# A two-helix minibinder against Shewanella GreAB

The binder covers a largely helical face of the Shewanella transcription elongation factor GreAB and reaches onto neighboring strands and loops. This surface mixes charged and polar side chains with small and hydrophobic ones.

Target sequence, possibly a single domain: MPTKAQLMQQLQAMLSVQRQTALDAAQVAHNDATNEQSVAETQYDTIGLEAAYLAHGQSQRVADIDAILQQLASLLLRDFSSDDNIALTAIITLEGGMTCWLLPACGGYKLSNDNIIVITPQSPLGKKLDGAMVNDTLDDGRKIISIS

Starting binder: SSSIIEELIEEIREKIRELIIKLIKLEKKLKAEDAEDDEEFAKRNFDIDEAIKEIIKYRRILRELFKILKEEQQ

This is the structural model for those sequences.
Amino acid sequence: MPTKAQLMQQLQAMLSVQRQTALDAAQVAHNDATNEQSVAETQYDTIGLEAAYLAHGQSQRVADIDAILQQLASLLLRDFSSDDNIALTAIITLEGGMTCWLLPACGGYKLSNDNIIVITPQSPLGKKLDGAMVNDTLDDGRKIISIS
Amino acid sequence: SSSIIEELIEEIREKIRELIIKLIKLEKKLKAEDAEDDEEFAKRNFDIDEAIKEIIKYRRILRELFKILKEEQQ
């Protein structure tokens, strides 16, 4: 099992790739919008409008991803024992083998070769886990096996 | 020939328009009050990335087609 620091680095790396994809798109759109050869061809006037839309939208996505990265960077990664209630940053194993990490963002992202899934407190499973304890049985019949 | 190149240019522009519409829909779904479905949130994020990559690819092809068209006019 990787450490929580290693898992967080993995998650941040995934977000950084997504950020770079959006940033590349914004740069391509900016170059298209300012290239007189592409923008000035009259029979293709809508190229500039498409580029402006893409540049704006992907600049916004970069900002959104940066906000998530800042939120994750501010988290204190706690160690949990079986006497603790489940709270943010807990890693939980459920009966049946599902392992999830309770985080405030990036719900559904998968880590550690898809062995760990991020769950947010706002999701149906996250609501059931938040505040629960090891050995509690969820209303879907799955028992909470471990916490770390 | 330039008429074939112009036809390809228009086909690529239509593909880009379709992808931008798809991207708008995906981005709207991502920002809606659908955050309670973690698996769908992740899927939408990765689908957005894929749509963006396709748009970049087609715009690069479009630039190459414009270069070919310009060279044929010389």

All structures here are modeled, and every statement about binding is a computed prediction rather than a measurement. Each variant is compared with the parent sequence, the best design up to that point. Mutations always refer to the binder.

## Helix 1 and the middle of helix 2

E10R+R13I+R44L alters E10, which grazes target Y44; R13, which lies against target Y44 and I47 and hydrogen-bonds to T46; and binder R44, which has no lasting contact. The variant comes out ahead in the prediction and becomes the parent sequence. R10 and I13 both rest on target Y44, and I13 also meets T46, while L44 stays off the target. Better cover of the tyrosine may outweigh the salt bridges lost to target D64 and R61, though no single mutation can be credited.

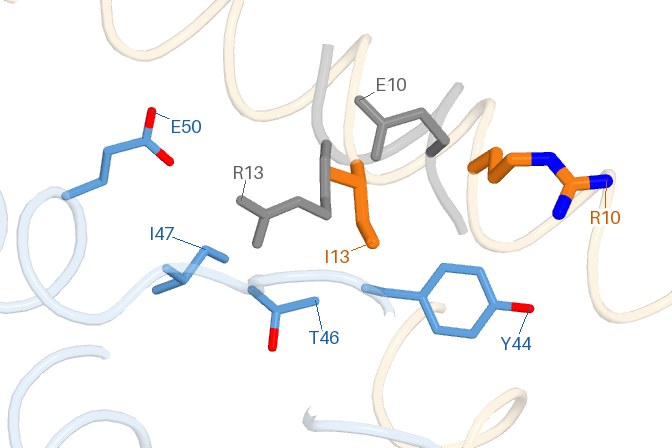
R13I and E10R beside target Y44, T46 and I47, with old side chains gray, new ones orange and target residues blue. Only one of the repeated predictions is pictured each time, with dashes for its possible hydrogen bonds; the text goes by what most predictions agree on, which may be fewer bonds.

In E6M+I52V+I55V, E6 starts at the edge of target Q43 and Y44, I52 against target T21 and Q58, and I55 against target L54. The prediction is about level, so the parent sequence stays. M6 remains peripheral, V52 keeps the same partners and V55 loosens from target L54, suggesting that modest trimming is tolerated.

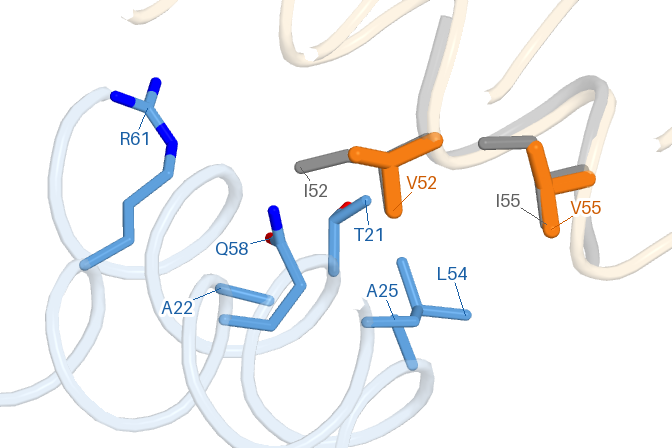
I52V and I55V near target T21, L54 and Q58.

R17L+E27K+I48F replaces a salt bridge to target E50, a hydrogen bond to target Q58 and a contact with target R61, respectively. By the model, this variant is far less likely to bind. It yields no reliable placement on the target, so lost polar pairing and added bulk cannot be told apart as causes.

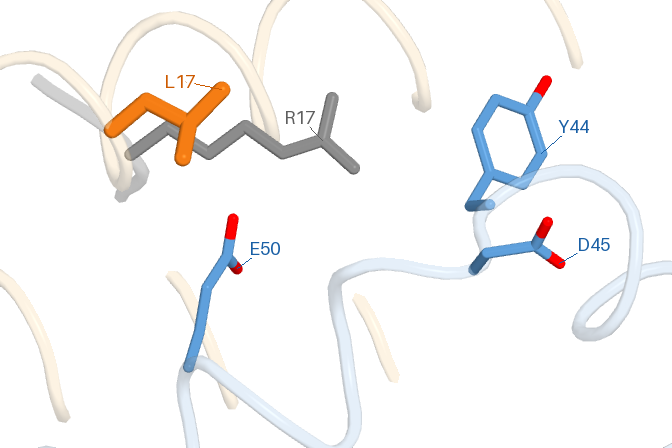
R17L near target Y44, D45 and E50.

## The two ends of helix 2

E6M+D38M+I56D combines the same peripheral methionine with changes to D38, which hydrogen-bonds to target T120 and S123, and I56, which sits on target D24 and A25. It falls far behind in the prediction. M38 lies against target M98, I117 and I119 without those hydrogen bonds, and D56 only brushes target V28. Either the broken polar network or a new negative charge near target D24 could be responsible.

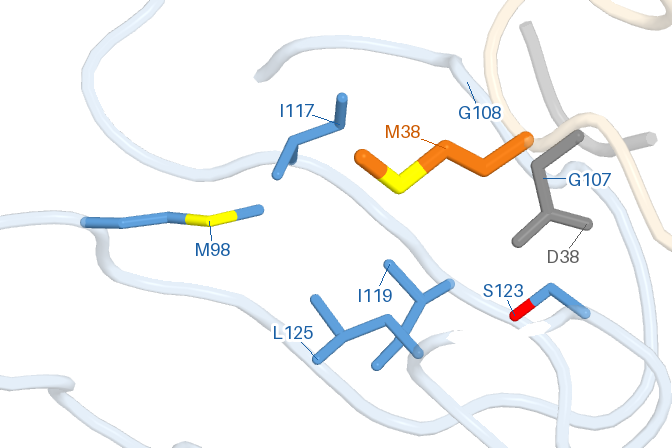
D38M among target M98, I117, I119 and S123.

Of the positions in I16V+F41Y+L62F, only F41 has persistent partners, target C106 and Y109. Predicted binding hardly moves, and the variant is not kept. Y41 preserves the ring's contacts, V16 skims target E50, and F62 reaches target V39, a gain perhaps offset by contacts lost around target Y44, T46 and A40.

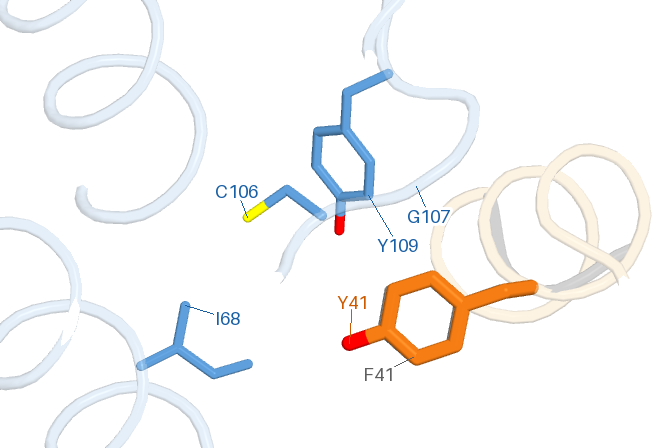
F41Y beside target C106 and Y109.

E36Y+A42P+R59H changes E36, next to target Q122 and paired with K127; A42, against target G108 and Y109; and R59, which touches target V28 and pairs with D32. The model rates the variant less likely to bind. Both salt bridges go, although H59 hydrogen-bonds to target D32 and Y36 meets T120 and Q122. P42 keeps its neighbors, but proline may distort the helix, which would fit D38 losing part of its hold on target T120.

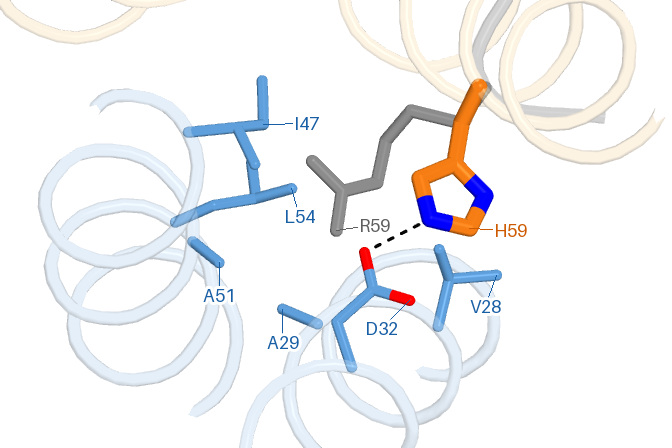
R59H near target V28, D32 and L54.

F46Y+R59F acts on F46, which touches target M14 and Y109, and again on R59, with its salt bridge to target D32. This pair comes out ahead in the prediction and is carried forward. Y46 leaves the interface, while F59 spreads across target V28, D32, A51 and L54. A large nonpolar ring plausibly fills this patch better than arginine or histidine, although its effect is not isolated.

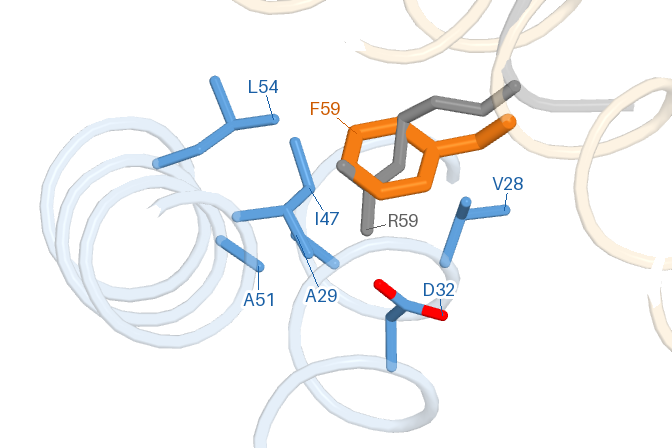
R59F among target V28, D32, A51 and L54.

A42Q+I48N+F66L replaces the alanine against target G108 and Y109, the isoleucine against target R61 and the phenylalanine against target A40 and E41. The variant is much less likely to bind, by the model. The pose shifts: Q42 hydrogen-bonds to the backbone of target G108, N48 and L66 make only glancing contact, and D38 loses its hydrogen bonds to target T120. A longer side chain at 42 may push the helix out of place.

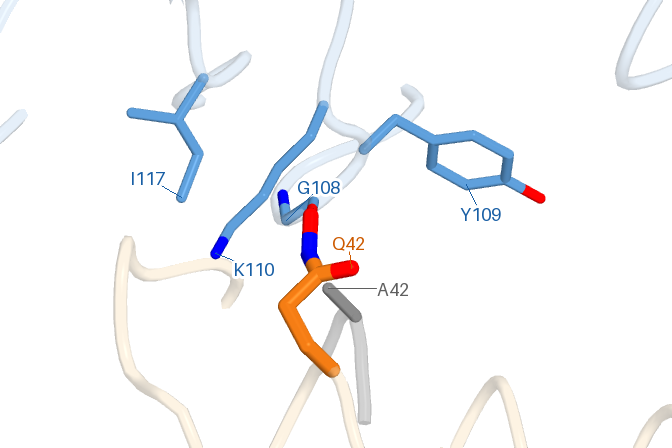
A42Q near target G108, Y109 and K110, with the old binder overlaid on the new pose.

## The connecting loop and the interface edges

E36K+F66R puts positive charges at E36, now only loosely near target Q122, S123 and P124, and at F66, which lies on target A40 and E41. The prediction shows no real change, and the parent sequence stands. K36 has no regular partner, while R66 touches target S38 and forms a salt bridge with D32, possibly compensating for the lost ring.

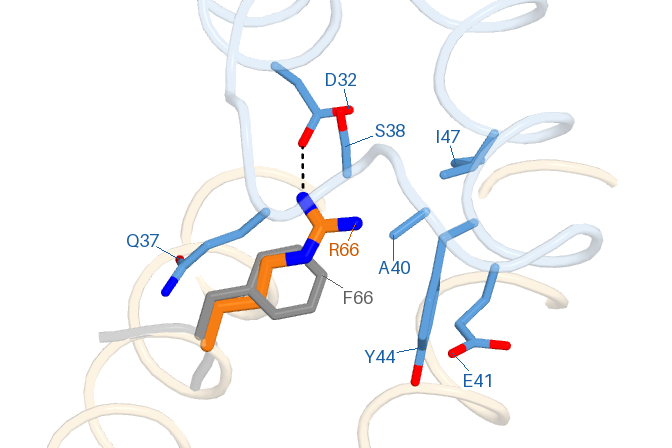
F66R near target D32, S38, A40 and E41.

I9M+A35S alters I9, against target Y44, and A35, at the fringe of target T120, Q122 and S123. It draws level in the prediction and is set aside. M9 lets go of the tyrosine and S35 stays marginal, so neither original contact appears essential.

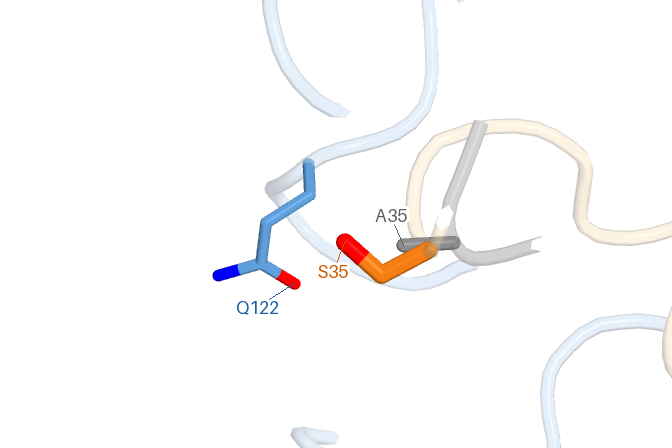
A35S beside target Q122.

F41W+A42R+L69R enlarges F41, on target C106 and Y109; A42, on target G108 and Y109; and L69, which grazes target A40. The variant comes out behind in the prediction. W41 adds target I68, R42 keeps the same neighbors and R69 remains peripheral, but contacts with target Y44, T46 and Y109 are lost elsewhere. Crowding around target Y109 is one possible explanation.

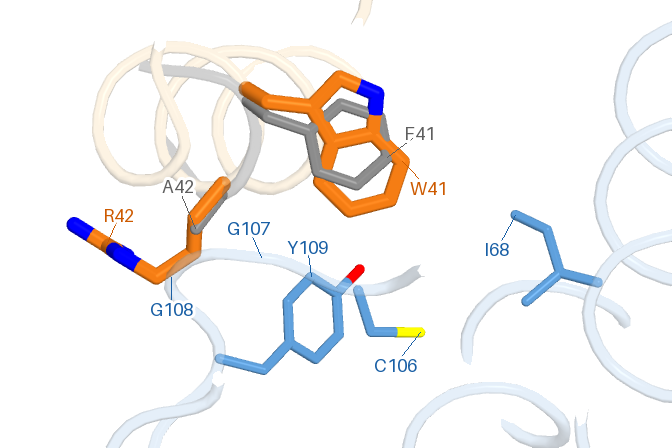
F41W and A42R beside target I68, C106, G108 and Y109.

A35G+E36K changes two loop residues that lightly touch target Q122 and S123. By the model, binding is about as likely as before, so neither is retained. Both replacements still only skim the target, consistent with a loop that contributes little directly.

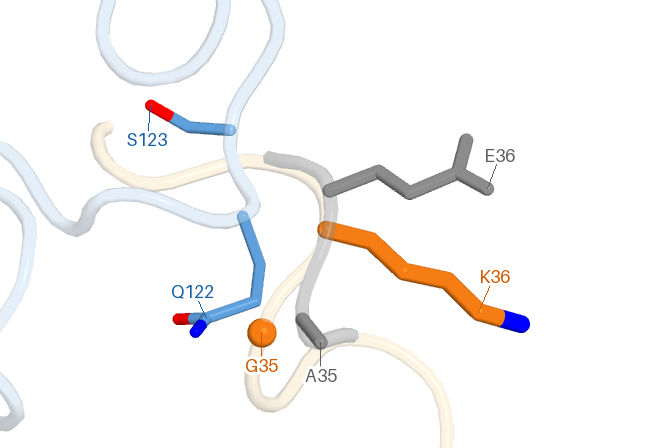
E36K and A35G near target Q122 and S123.

## The central helical faces and their flanks

R10Y+I13L+I55R replaces R10, on target Y44; I13, on target Y44 and I47; and I55, on target L54. The prediction puts it far behind. Y10 makes no lasting contact, L13 keeps only target I47, and I9 also leaves target Y44. R55 still meets target L54, placing a charge against a nonpolar side chain. That mismatch, the retreat from the tyrosine, or both could explain the drop.

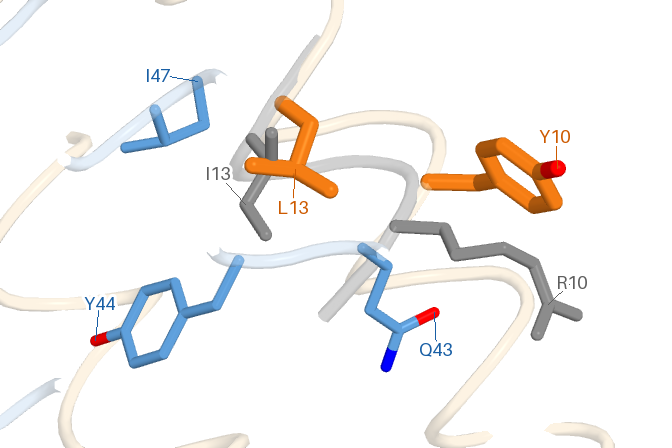
I13L and R10Y near target Y44 and I47.

In E39A+D49T+I52L, E39 initially has no stable partner, D49 grazes target Q18 and T21, and I52 sits on target T21 and Q58. The variant is more likely to bind, by the model, and becomes the parent sequence. A39 brushes target G108, T49 settles against target Q18 and T21, and L52 reaches target A22 and A25 while keeping Q58. I56 also gains target V28, suggesting that the mutations together seat helix 2 more closely.

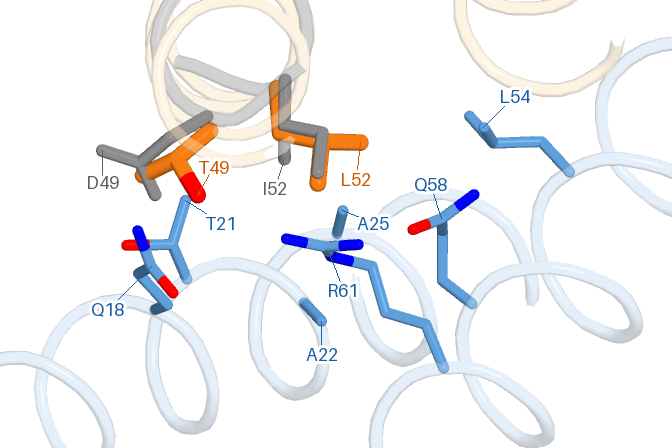
I52L and D49T among target Q18, T21, A22, A25 and Q58.

E14A+L23N+N45Q involves E14, off the interface; L23, at the margin of target L54 and Q58; and N45, hydrogen-bonded to target R61. It ties in the prediction and is not adopted. A14 and N23 add no contacts. Q45 keeps hydrogen-bonding to target R61 and touches Y109, so either amide seems adequate.

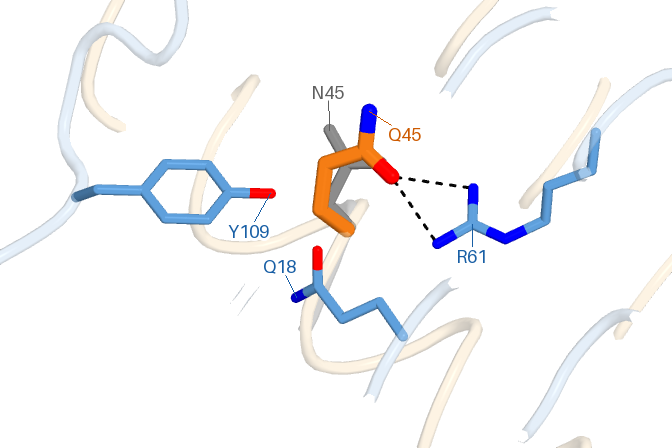
N45Q beside target R61 and Y109.

I20H+D38L+L52I changes I20, against target E50; D38, hydrogen-bonded to target T120 and S123; and L52, on target A22, A25 and Q58. The model finds binding far less likely. H20 hydrogen-bonds to target E50 and touches Y53 and L54, I52 returns to target T21 and Q58, and L38 contacts only target I119. As with methionine at 38, a nonpolar contact probably cannot replace the aspartate's hydrogen bonds, though the other mutations may contribute.

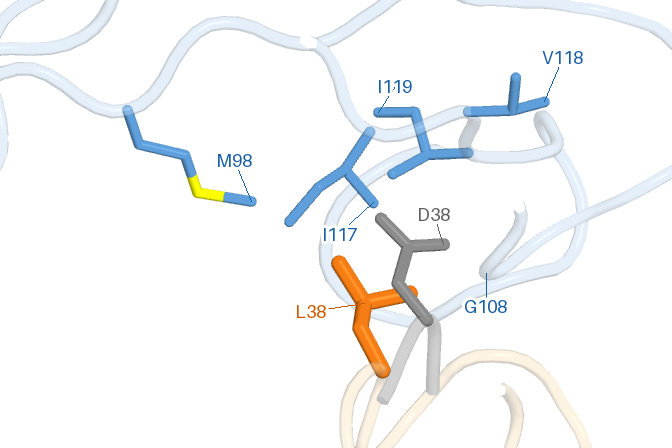
D38L near target I117, V118 and I119, with the old binder overlaid on the new pose.

A35R+Y46Q+I56V alters A35, loosely near target T120 and Q122; Y46, grazing target Q18; and I56, across target T21, D24, A25 and V28. The prediction is essentially unchanged, leaving the parent sequence in place. R35 makes no regular contact and Q46 stays marginal. V56 keeps all but target T21, suggesting that a smaller side chain suffices here if it is nonpolar.

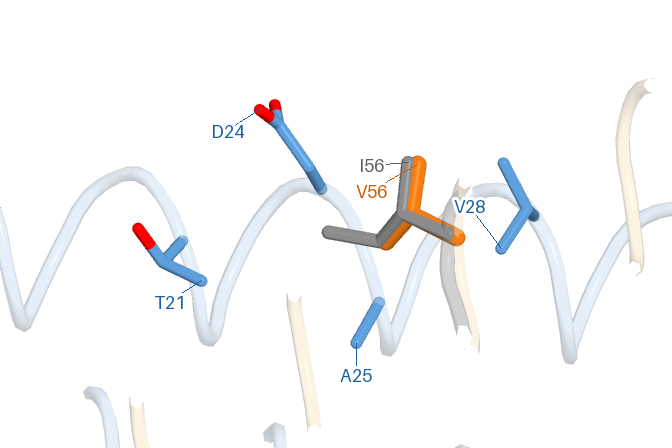
I56V against target T21, D24, A25 and V28.

## The complete interface

The best design carries E10R+R13I+E39A+R44L+F46Y+D49T+I52L+R59F. It comes out far ahead of the starting binder in the prediction, with a confidently modeled interface.

Final binder: SSSIIEELIREIIEKIRELIIKLIKLEKKLKAEDAEDDAEFAKLNYDITEALKEIIKYFRILRELFKILKEEQQ

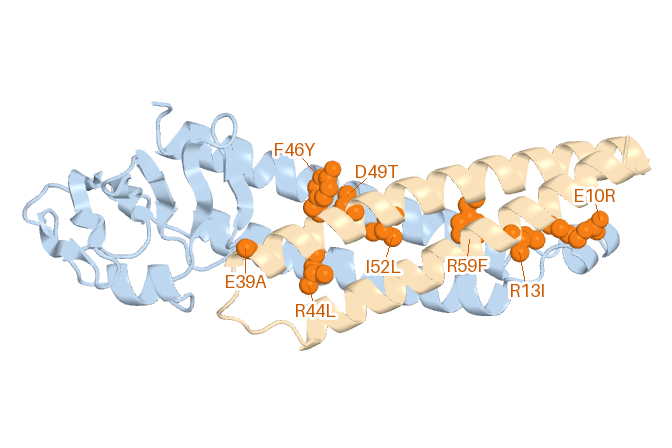
The final complex, with the target pale blue, the binder pale orange and side chains that differ from the start as orange spheres.

The predictions favor a mostly nonpolar contact along the target's helices: T49 against target Q18 and T21, L52 against A22 and A25, isoleucine or valine at 56 over A25 and V28, and F59 over V28 and A51. On helix 1, they favor I13 beside target I47, with nearby side chains covering target Y44.

Polar contacts flank this core. The best supported is D38, hydrogen-bonded to target T120 and S123. The favored designs also keep R17 paired with target E50, E27 with target Q58, and an amide at 45 with target R61. Near target Y109 they have phenylalanine or tyrosine at 41 and alanine at 42, with I48 against target R61. Positions 35 and 36 appear more permissive.

The predictions argue against nonpolar residues at 38, proline or long side chains at 42, replacing I48, and charges at 55 or 56. Because every variant combines mutations, these preferences remain inferences about individual positions.